# Side-chain changes in a minibinder against the anti-sigma F factor antagonist

A lone tyrosine is the only aromatic residue in the site studied here, a largely helical surface on the anti-sigma F factor antagonist from Oscillospiraceae. An 87-residue minibinder was varied against this site, and each design was compared with the best so far, called the working design. All structures and outcomes were computed by structure prediction rather than measured, and real binding may differ.

Target sequence: MHFNFVIKKNTLIVKIVGELDHHSAGELREQLDSKIITEGISNLVFDLSDLVFMDSSGIGVIIGRYKLIKSLGGEVYIVSTSKNVDKLLSLSGIPDIIKVTKTYEETE

Starting binder sequence: MTIRDYLRELKRYARRLARRGYDPLAEAVLRFVDRMAAALEDGEDLSPVAKEQRSRVFRAYIEEFDDGDEDQIRVLALLMEIADELQ

Modelled complex:
């Protein structure tokens, strides 16, 4: 797994490539928390388009960052163009609380 | 594992969470277990029951969630297994 950050004003975009699981979730959590705090982030976009696999640890990172961002008065979005990711998200229950879109423009 | 096996594990983790002070979350998980067990006994369709009760657990998660908490992550895993079994 690897991930890339892009910051536009107070929005942090993280693109995740590969597998987000209990081996990789800890590092992602730590870097997200650090950037949210140090860069004054209030909105968060998870781009999961190139995610191959995600387990409950990965879902936990997403829900935990949703709670954090909402406590700061911001919004969280998920961007995905992958049917496999759509299935993983559906099993997780995440779409019940986080908006899933196909493009960055829909995260405005 | 069976749905009953997953429900037994959920009950165990709910009790662990209650002992650690996560009362609203533990109550929501126990309600999930009780409603699913009743649905199994009565021969009800489990999918709508699971979806309704999962939403209640997620509302409790928003208030108390700590993704560094192994018990909470195990609850998520068990809920996903149940959803997969009901597909």
């Amino acid at each position: 797994m690897h991930f890339n950050f892009v910051i536009k004003k107070n929005t942090l975009i993280v693109k995740i490539v590969g597998e987000l699981d209990h081996h990789s979730a800890g590092e992602l959590r730590e870097q997200l928390d650090s950037k949210i705090i140090t860069e004054g982030i209030s909105n968060l976009v998870f781009d999961l388009s190139d995610l191959v696999f995600m387990d409950s640890s990965g879902i936990g990172v997403i829900i935990g960052r949703y709670k954090l961002i909402k406590s700061l008065g911001g919004e969280v979005y998920i961007v995905s163009t992958s049917k496999n990711v759509d299935k993983l998200l559906s099993l997780s229950g995440i779409p019940d609380i986080i908006k899933v879109t196909k493009t960055y423009e829909e995260t405005e | 594992m069976t749905i009953r096996d997953y429900l037994r594990e959920l009950k165990r983790y709910a009790r662990r969470l209650a002992r650690r002070g996560y009362d609203p979350l533990a109550e929501a998980v126990l309600r999930f277990v009780d409603r699913m067990a009743a649905a199994l006994e009565d021969g009800e369709d489990l999918s709508p029951v699971a979806k309704e009760q999962r939403s209640r657990v997620f509302r409790a998660y928003i208030e108390e969630f700590d993704d560094g908490d192994e018990d909470q992550i195990r609850v998520l895993a068990l809920l996903m297994e149940i959803a997969d079994e009901l597909q």

The binder initially faced the target with its third and fourth helices and the loop between them. Mutations below refer to the binder.

## Ala77 to Gly

Ala77 to Gly left the predicted binding neither tighter nor looser, and was not kept. Both residues, in the fourth helix, only grazed the target's Ser56, so the missing methyl group probably had little to contribute.

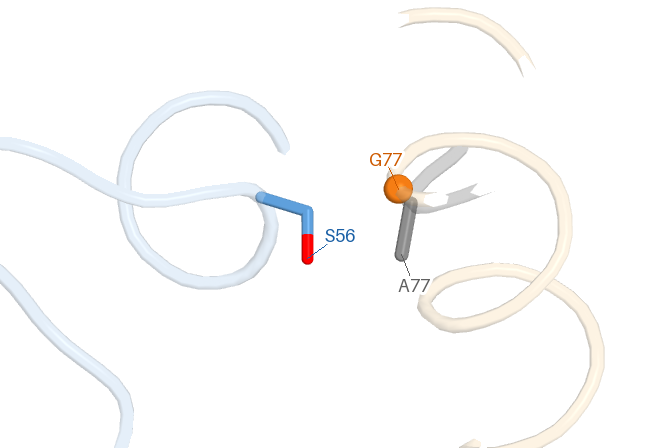
Ala77 to Gly beside the target's Ser56, with the old side chain in gray, the new one in orange and target residues in blue. Each close-up shows one of several predicted models, with close polar atoms joined by dashes; only those that persist from model to model count as bonds in the text.

## Glu63 to Thr

With Glu63 to Thr, the binder was expected to bind about as well as before. Neither side chain at this third-helix position did more than brush the target's Lys67. The binder's Ile62 lost contact with target Ile97 at no evident cost, and the starting sequence remained the working design.

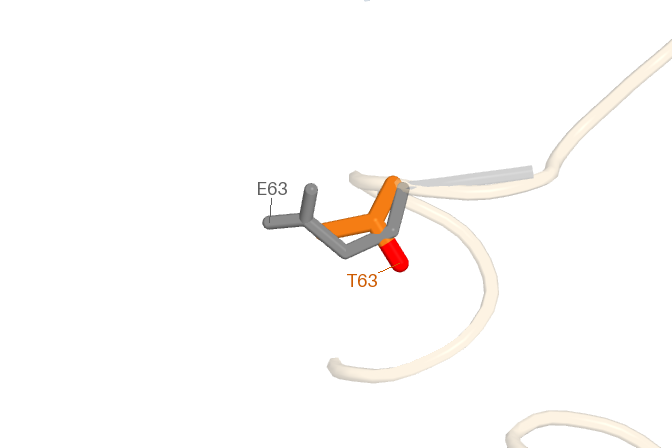
Glu63 to Thr, with no target residue near enough to be drawn.

## Leu76 to Phe

Predicted binding fell sharply with Leu76 to Phe, which was discarded. From the fourth helix, leucine had rested against the target's Ile63, whereas the ring also reached Ile59 and Gly60. Meanwhile the binder's Ile62 parted from target Ile97, and its Met80 from Ser56. The ring may have been too bulky to let its neighbors settle.

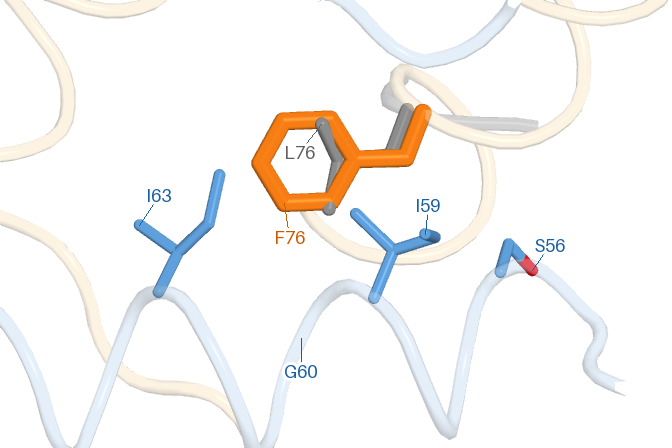
Leu76 to Phe among the target's Ser56, Ile59, Gly60 and Ile63.

## Asp84 to Arg

When introduced into this binder, Asp84 to Arg impaired modelled binding and was set aside. Aspartate, in the fourth helix, had scarcely reached the target's Leu91. Arginine lay against it, while the binder's Ile62 lost target Ile97. Since that loss had been harmless before, the contacts did not explain the decline.

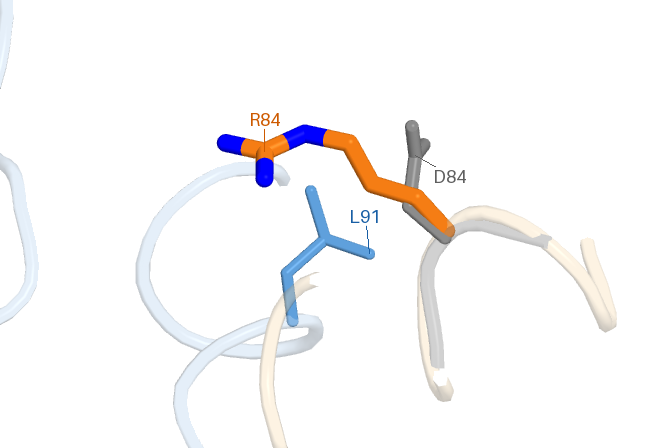
Asp84 to Arg next to the target's Leu91.

## Phe65 to Ile

Phe65 to Ile made the binder much tighter in the prediction, and the result became the working design. In the connecting loop, phenylalanine had covered the target's Gly60, Ile63 and Gly64. Isoleucine exchanged Gly64 for contact with Lys67 and kept the backbone hydrogen bond to that lysine.

Elsewhere, the binder's Asp67 gained contact and a backbone hydrogen bond with target Arg29, and its Ile73 gained a backbone hydrogen bond to Ser56, although Leu76 left target Ile63. Glycines leave a helix surface shallow, and a compact hydrophobic residue plausibly let the loop sit more snugly there.

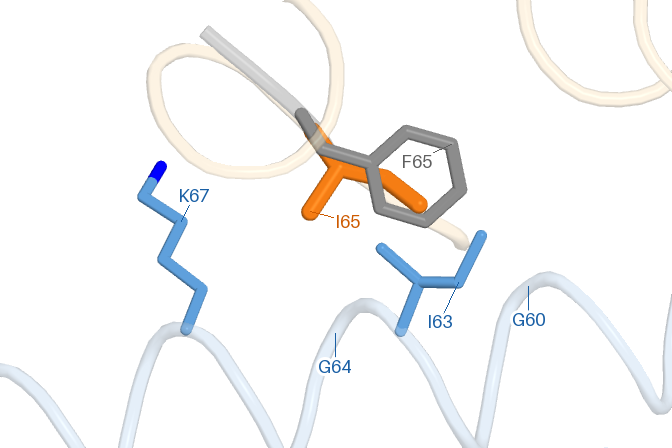
Phe65 to Ile against the target's Gly60, Ile63, Gly64 and Lys67.

## Tyr61 to Phe

As for Tyr61 to Phe, expected binding ended up much as before, and tyrosine stayed. Either ring, on the third helix, merely skirted the target's Ile63, suggesting that the hydroxyl mattered little. The binder's Arg54 lost its hydrogen bond to the backbone of target Ser90 without apparent penalty.

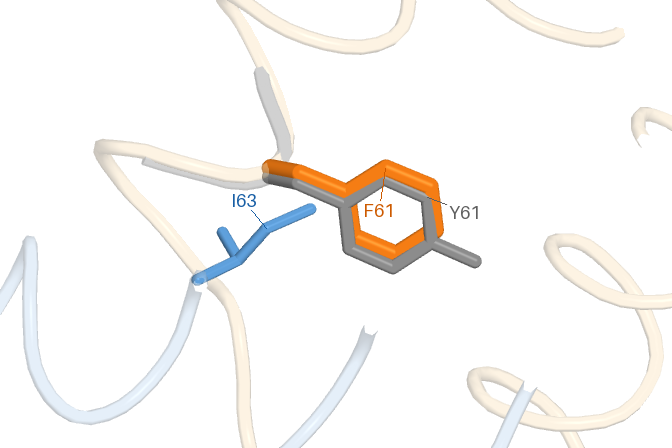
Tyr61 to Phe near the target's Ile63.

## Arg54 to Met

Computed binding went down with Arg54 to Met, which was rejected. From the third helix, arginine had hydrogen-bonded to the backbone of the target's Ser90 and Leu91 and leaned on Gly93. Methionine made no lasting contact, and the binder's Asp67 also loosened its hold on target Arg29. Backbone carbonyls near a helix end favor hydrogen-bond donors, which the methionine side chain lacks.

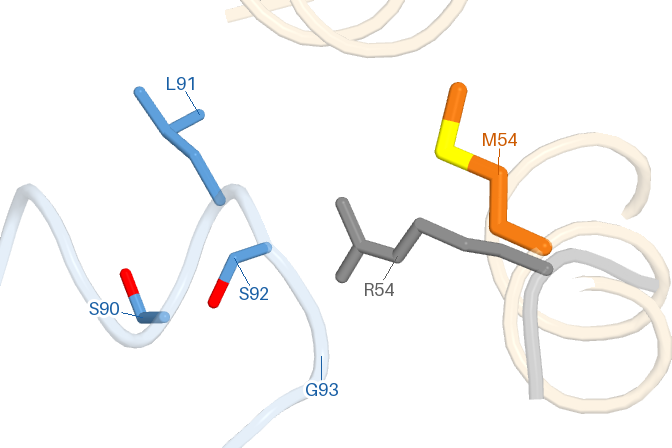
Arg54 to Met beside the target's Ser90, Leu91, Ser92 and Gly93.

## Asp67 to Asn

Asp67 to Asn severely impaired predicted binding and was dropped. The loop aspartate had formed salt bridges with the target's Arg29 and Arg65, made a backbone hydrogen bond to Arg29 and touched Gly60. Asparagine only rested against Arg29.

The backbone hydrogen bond to target Lys67 passed from the binder's Ile65 to its Ile62 and Glu63, while Ile65 lost target Gly60 and Phe58 lost Ile97. Because aspartate and asparagine are nearly the same size, the negative charge was probably what anchored the loop.

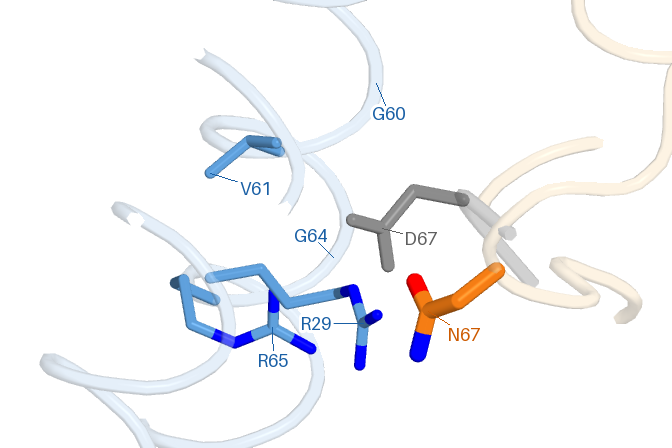
Asp67 to Asn among the target's Arg29, Gly60, Val61, Gly64 and Arg65.

## Ile65 to Glu

Ile65 to Glu was predicted to give a far looser binder, so isoleucine was retained. Glutamate gave up the contacts with the target's Gly60 and Ile63 and hardly reached Lys67, despite its complementary charge. The binder's Tyr61 and Ile62 picked up contacts nearby, but Arg54 and Asp67 lost hydrogen bonds. This nonpolar patch seemed poorly suited to a carboxylate, which is costly to strip of water.

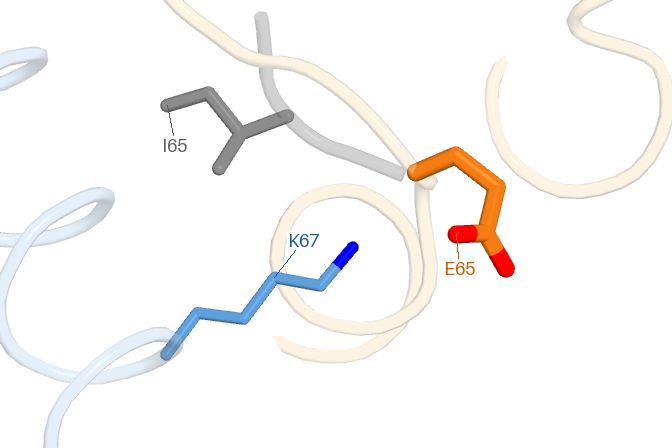
Ile65 to Glu near the target's Lys67, with the old binder laid onto the new pose.

## Ala77 to Gly alongside Ile65

Tried in the working design that now carried Ile65, Ala77 to Gly again left modelled binding about the same and was not adopted. Contact with the target's Ser56 remained marginal for both residues.

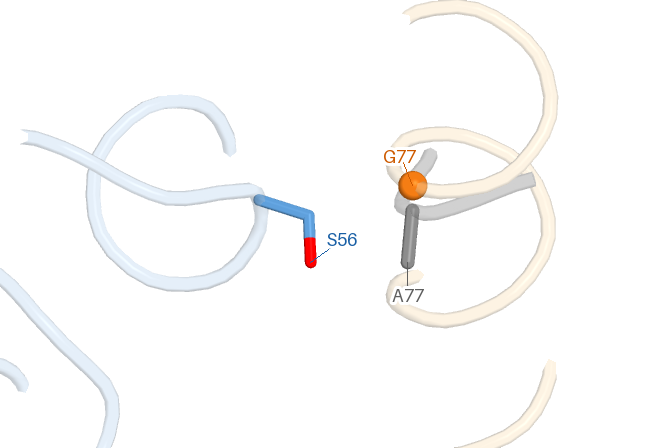
Ala77 to Gly beside the target's Ser56.

## Arg54 to Phe

Expected binding dropped steeply with Arg54 to Phe, and arginine was kept. The ring only brushed the target's Leu91 and Ser92, replacing neither the hydrogen bonds nor the contact with Gly93. As with methionine, hydrophobic bulk appeared to be no substitute for a charged donor.

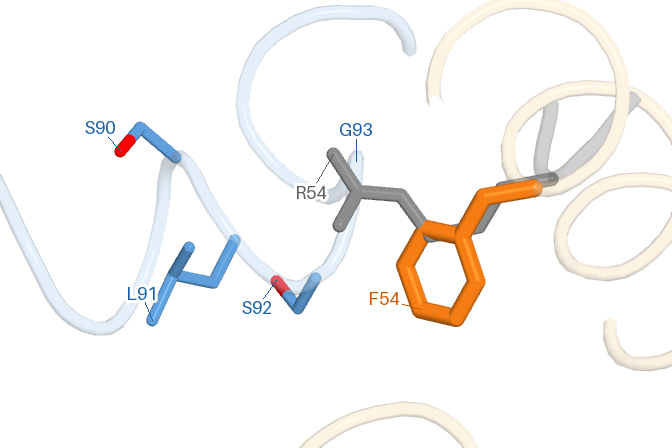
Arg54 to Phe beside the target's Ser90, Leu91, Ser92 and Gly93.

## Ile62 to Phe

In this binder, Ile62 to Phe had no clear effect on predicted binding and was not carried forward. Isoleucine, on the third helix, had met the target's Tyr66 and Ile97, and the ring added Ile63, Ile94 and Ile98. The binder's Tyr61 and Asp84 also gained contacts, but Arg54 lost its hydrogen bonds to target Ser90 and Leu91 and its contact with Gly93. Gains and losses may have cancelled.

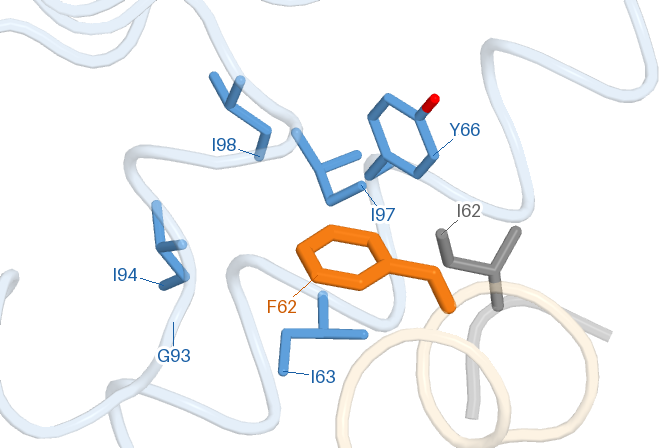
Ile62 to Phe among the target's Ile63, Tyr66, Gly93, Ile94, Ile97 and Ile98.

## Ile62 to Ala

Ile62 to Ala made the binder tighter in the model, giving a new working design. Alanine still met the target's Tyr66, but both it and the binder's Phe58 were now out of contact with Ile97. These losses did not explain the gain. Alanine favors helices more than isoleucine or phenylalanine does, which may have helped.

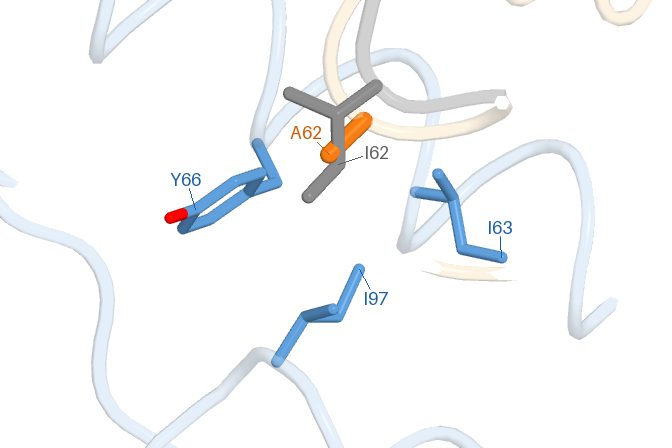
Ile62 to Ala near the target's Ile63, Tyr66 and Ile97.

## Leu76 to Ile

With Leu76 to Ile, the binder was expected to bind far worse, and the mutation was discarded. Leucine had by now settled against the target's Ile59, whereas isoleucine found no stable contact and the binder adopted a different pose. Taken with the phenylalanine result, this suggested that shape mattered here as well as hydrophobicity.

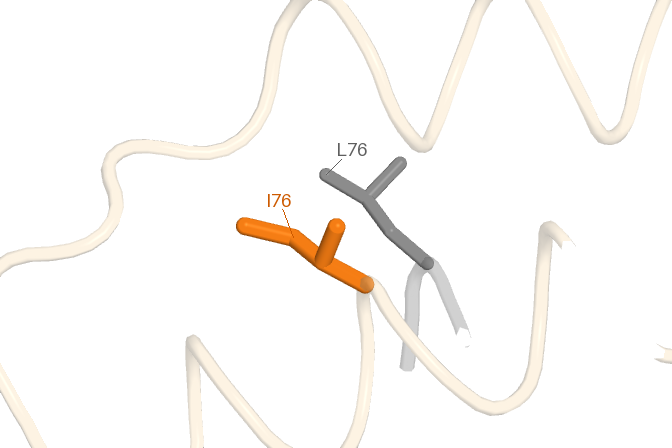
Leu76 to Ile, with the old binder laid onto the new pose and no target residue near enough to be drawn.

## Glu64 to Gln

Predicted binding held steady with Glu64 to Gln, which was not kept. Both third-helix residues were only in slight contact with the target's Lys67, so the charge probably did little. The binder's Phe58 regained target Ile97 without evident benefit.

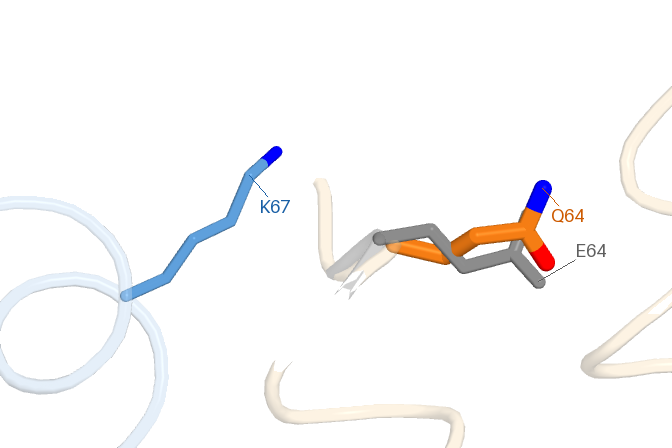
Glu64 to Gln near the target's Lys67.

## Asp45 to Asn

Asp45 to Asn had no appreciable effect on computed binding, and the working design stood. Neither residue at this loop position made sustained contact with the target.

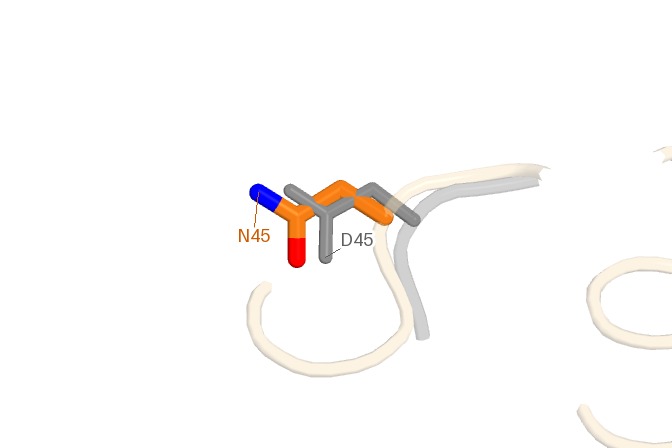
Asp45 to Asn, with no target residue near enough to be drawn.

## What the target wants from a binder

The best design overall carried Phe65 to Ile and Ile62 to Ala. It was predicted to bind far better than the starting design, with a confidently modelled interface.

Final binder sequence: MTIRDYLRELKRYARRLARRGYDPLAEAVLRFVDRMAAALEDGEDLSPVAKEQRSRVFRAYAEEIDDGDEDQIRVLALLMEIADELQ

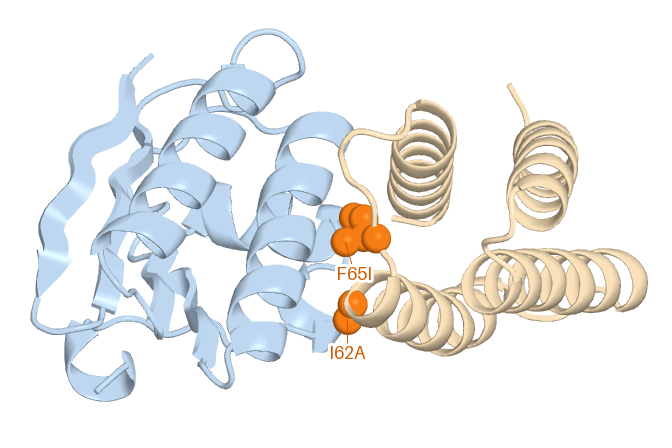
The final complex, with the target in pale blue, the binder in pale orange and the side chains that differ from the start as orange spheres.

The predictions favored a hydrophobic center with a charged anchor on each side. One anchor was the binder's Asp67, paired with target Arg29 and Arg65. The other was its Arg54, which in the final design hydrogen-bonded to the backbone of target Ser90 and formed a salt bridge with Asp96.

Between them, the predictions preferred isoleucine at binder position 65, over target Gly60 and Ile63, leucine at 76, against Ile59, and a small alanine at 62, against Tyr66. The binder's Phe58, Ile73 and Met80 also lined the interface but were never varied. Positions 45, 61, 63, 64 and 77 tolerated the substitutions tried.

The predictions argued against neutralizing Asp67, making position 54 hydrophobic, placing a carboxylate at 65 or arginine at 84, and exchanging Leu76 for a bulkier or β-branched residue. Larger side chains that simply touched more of the target brought no predicted gain.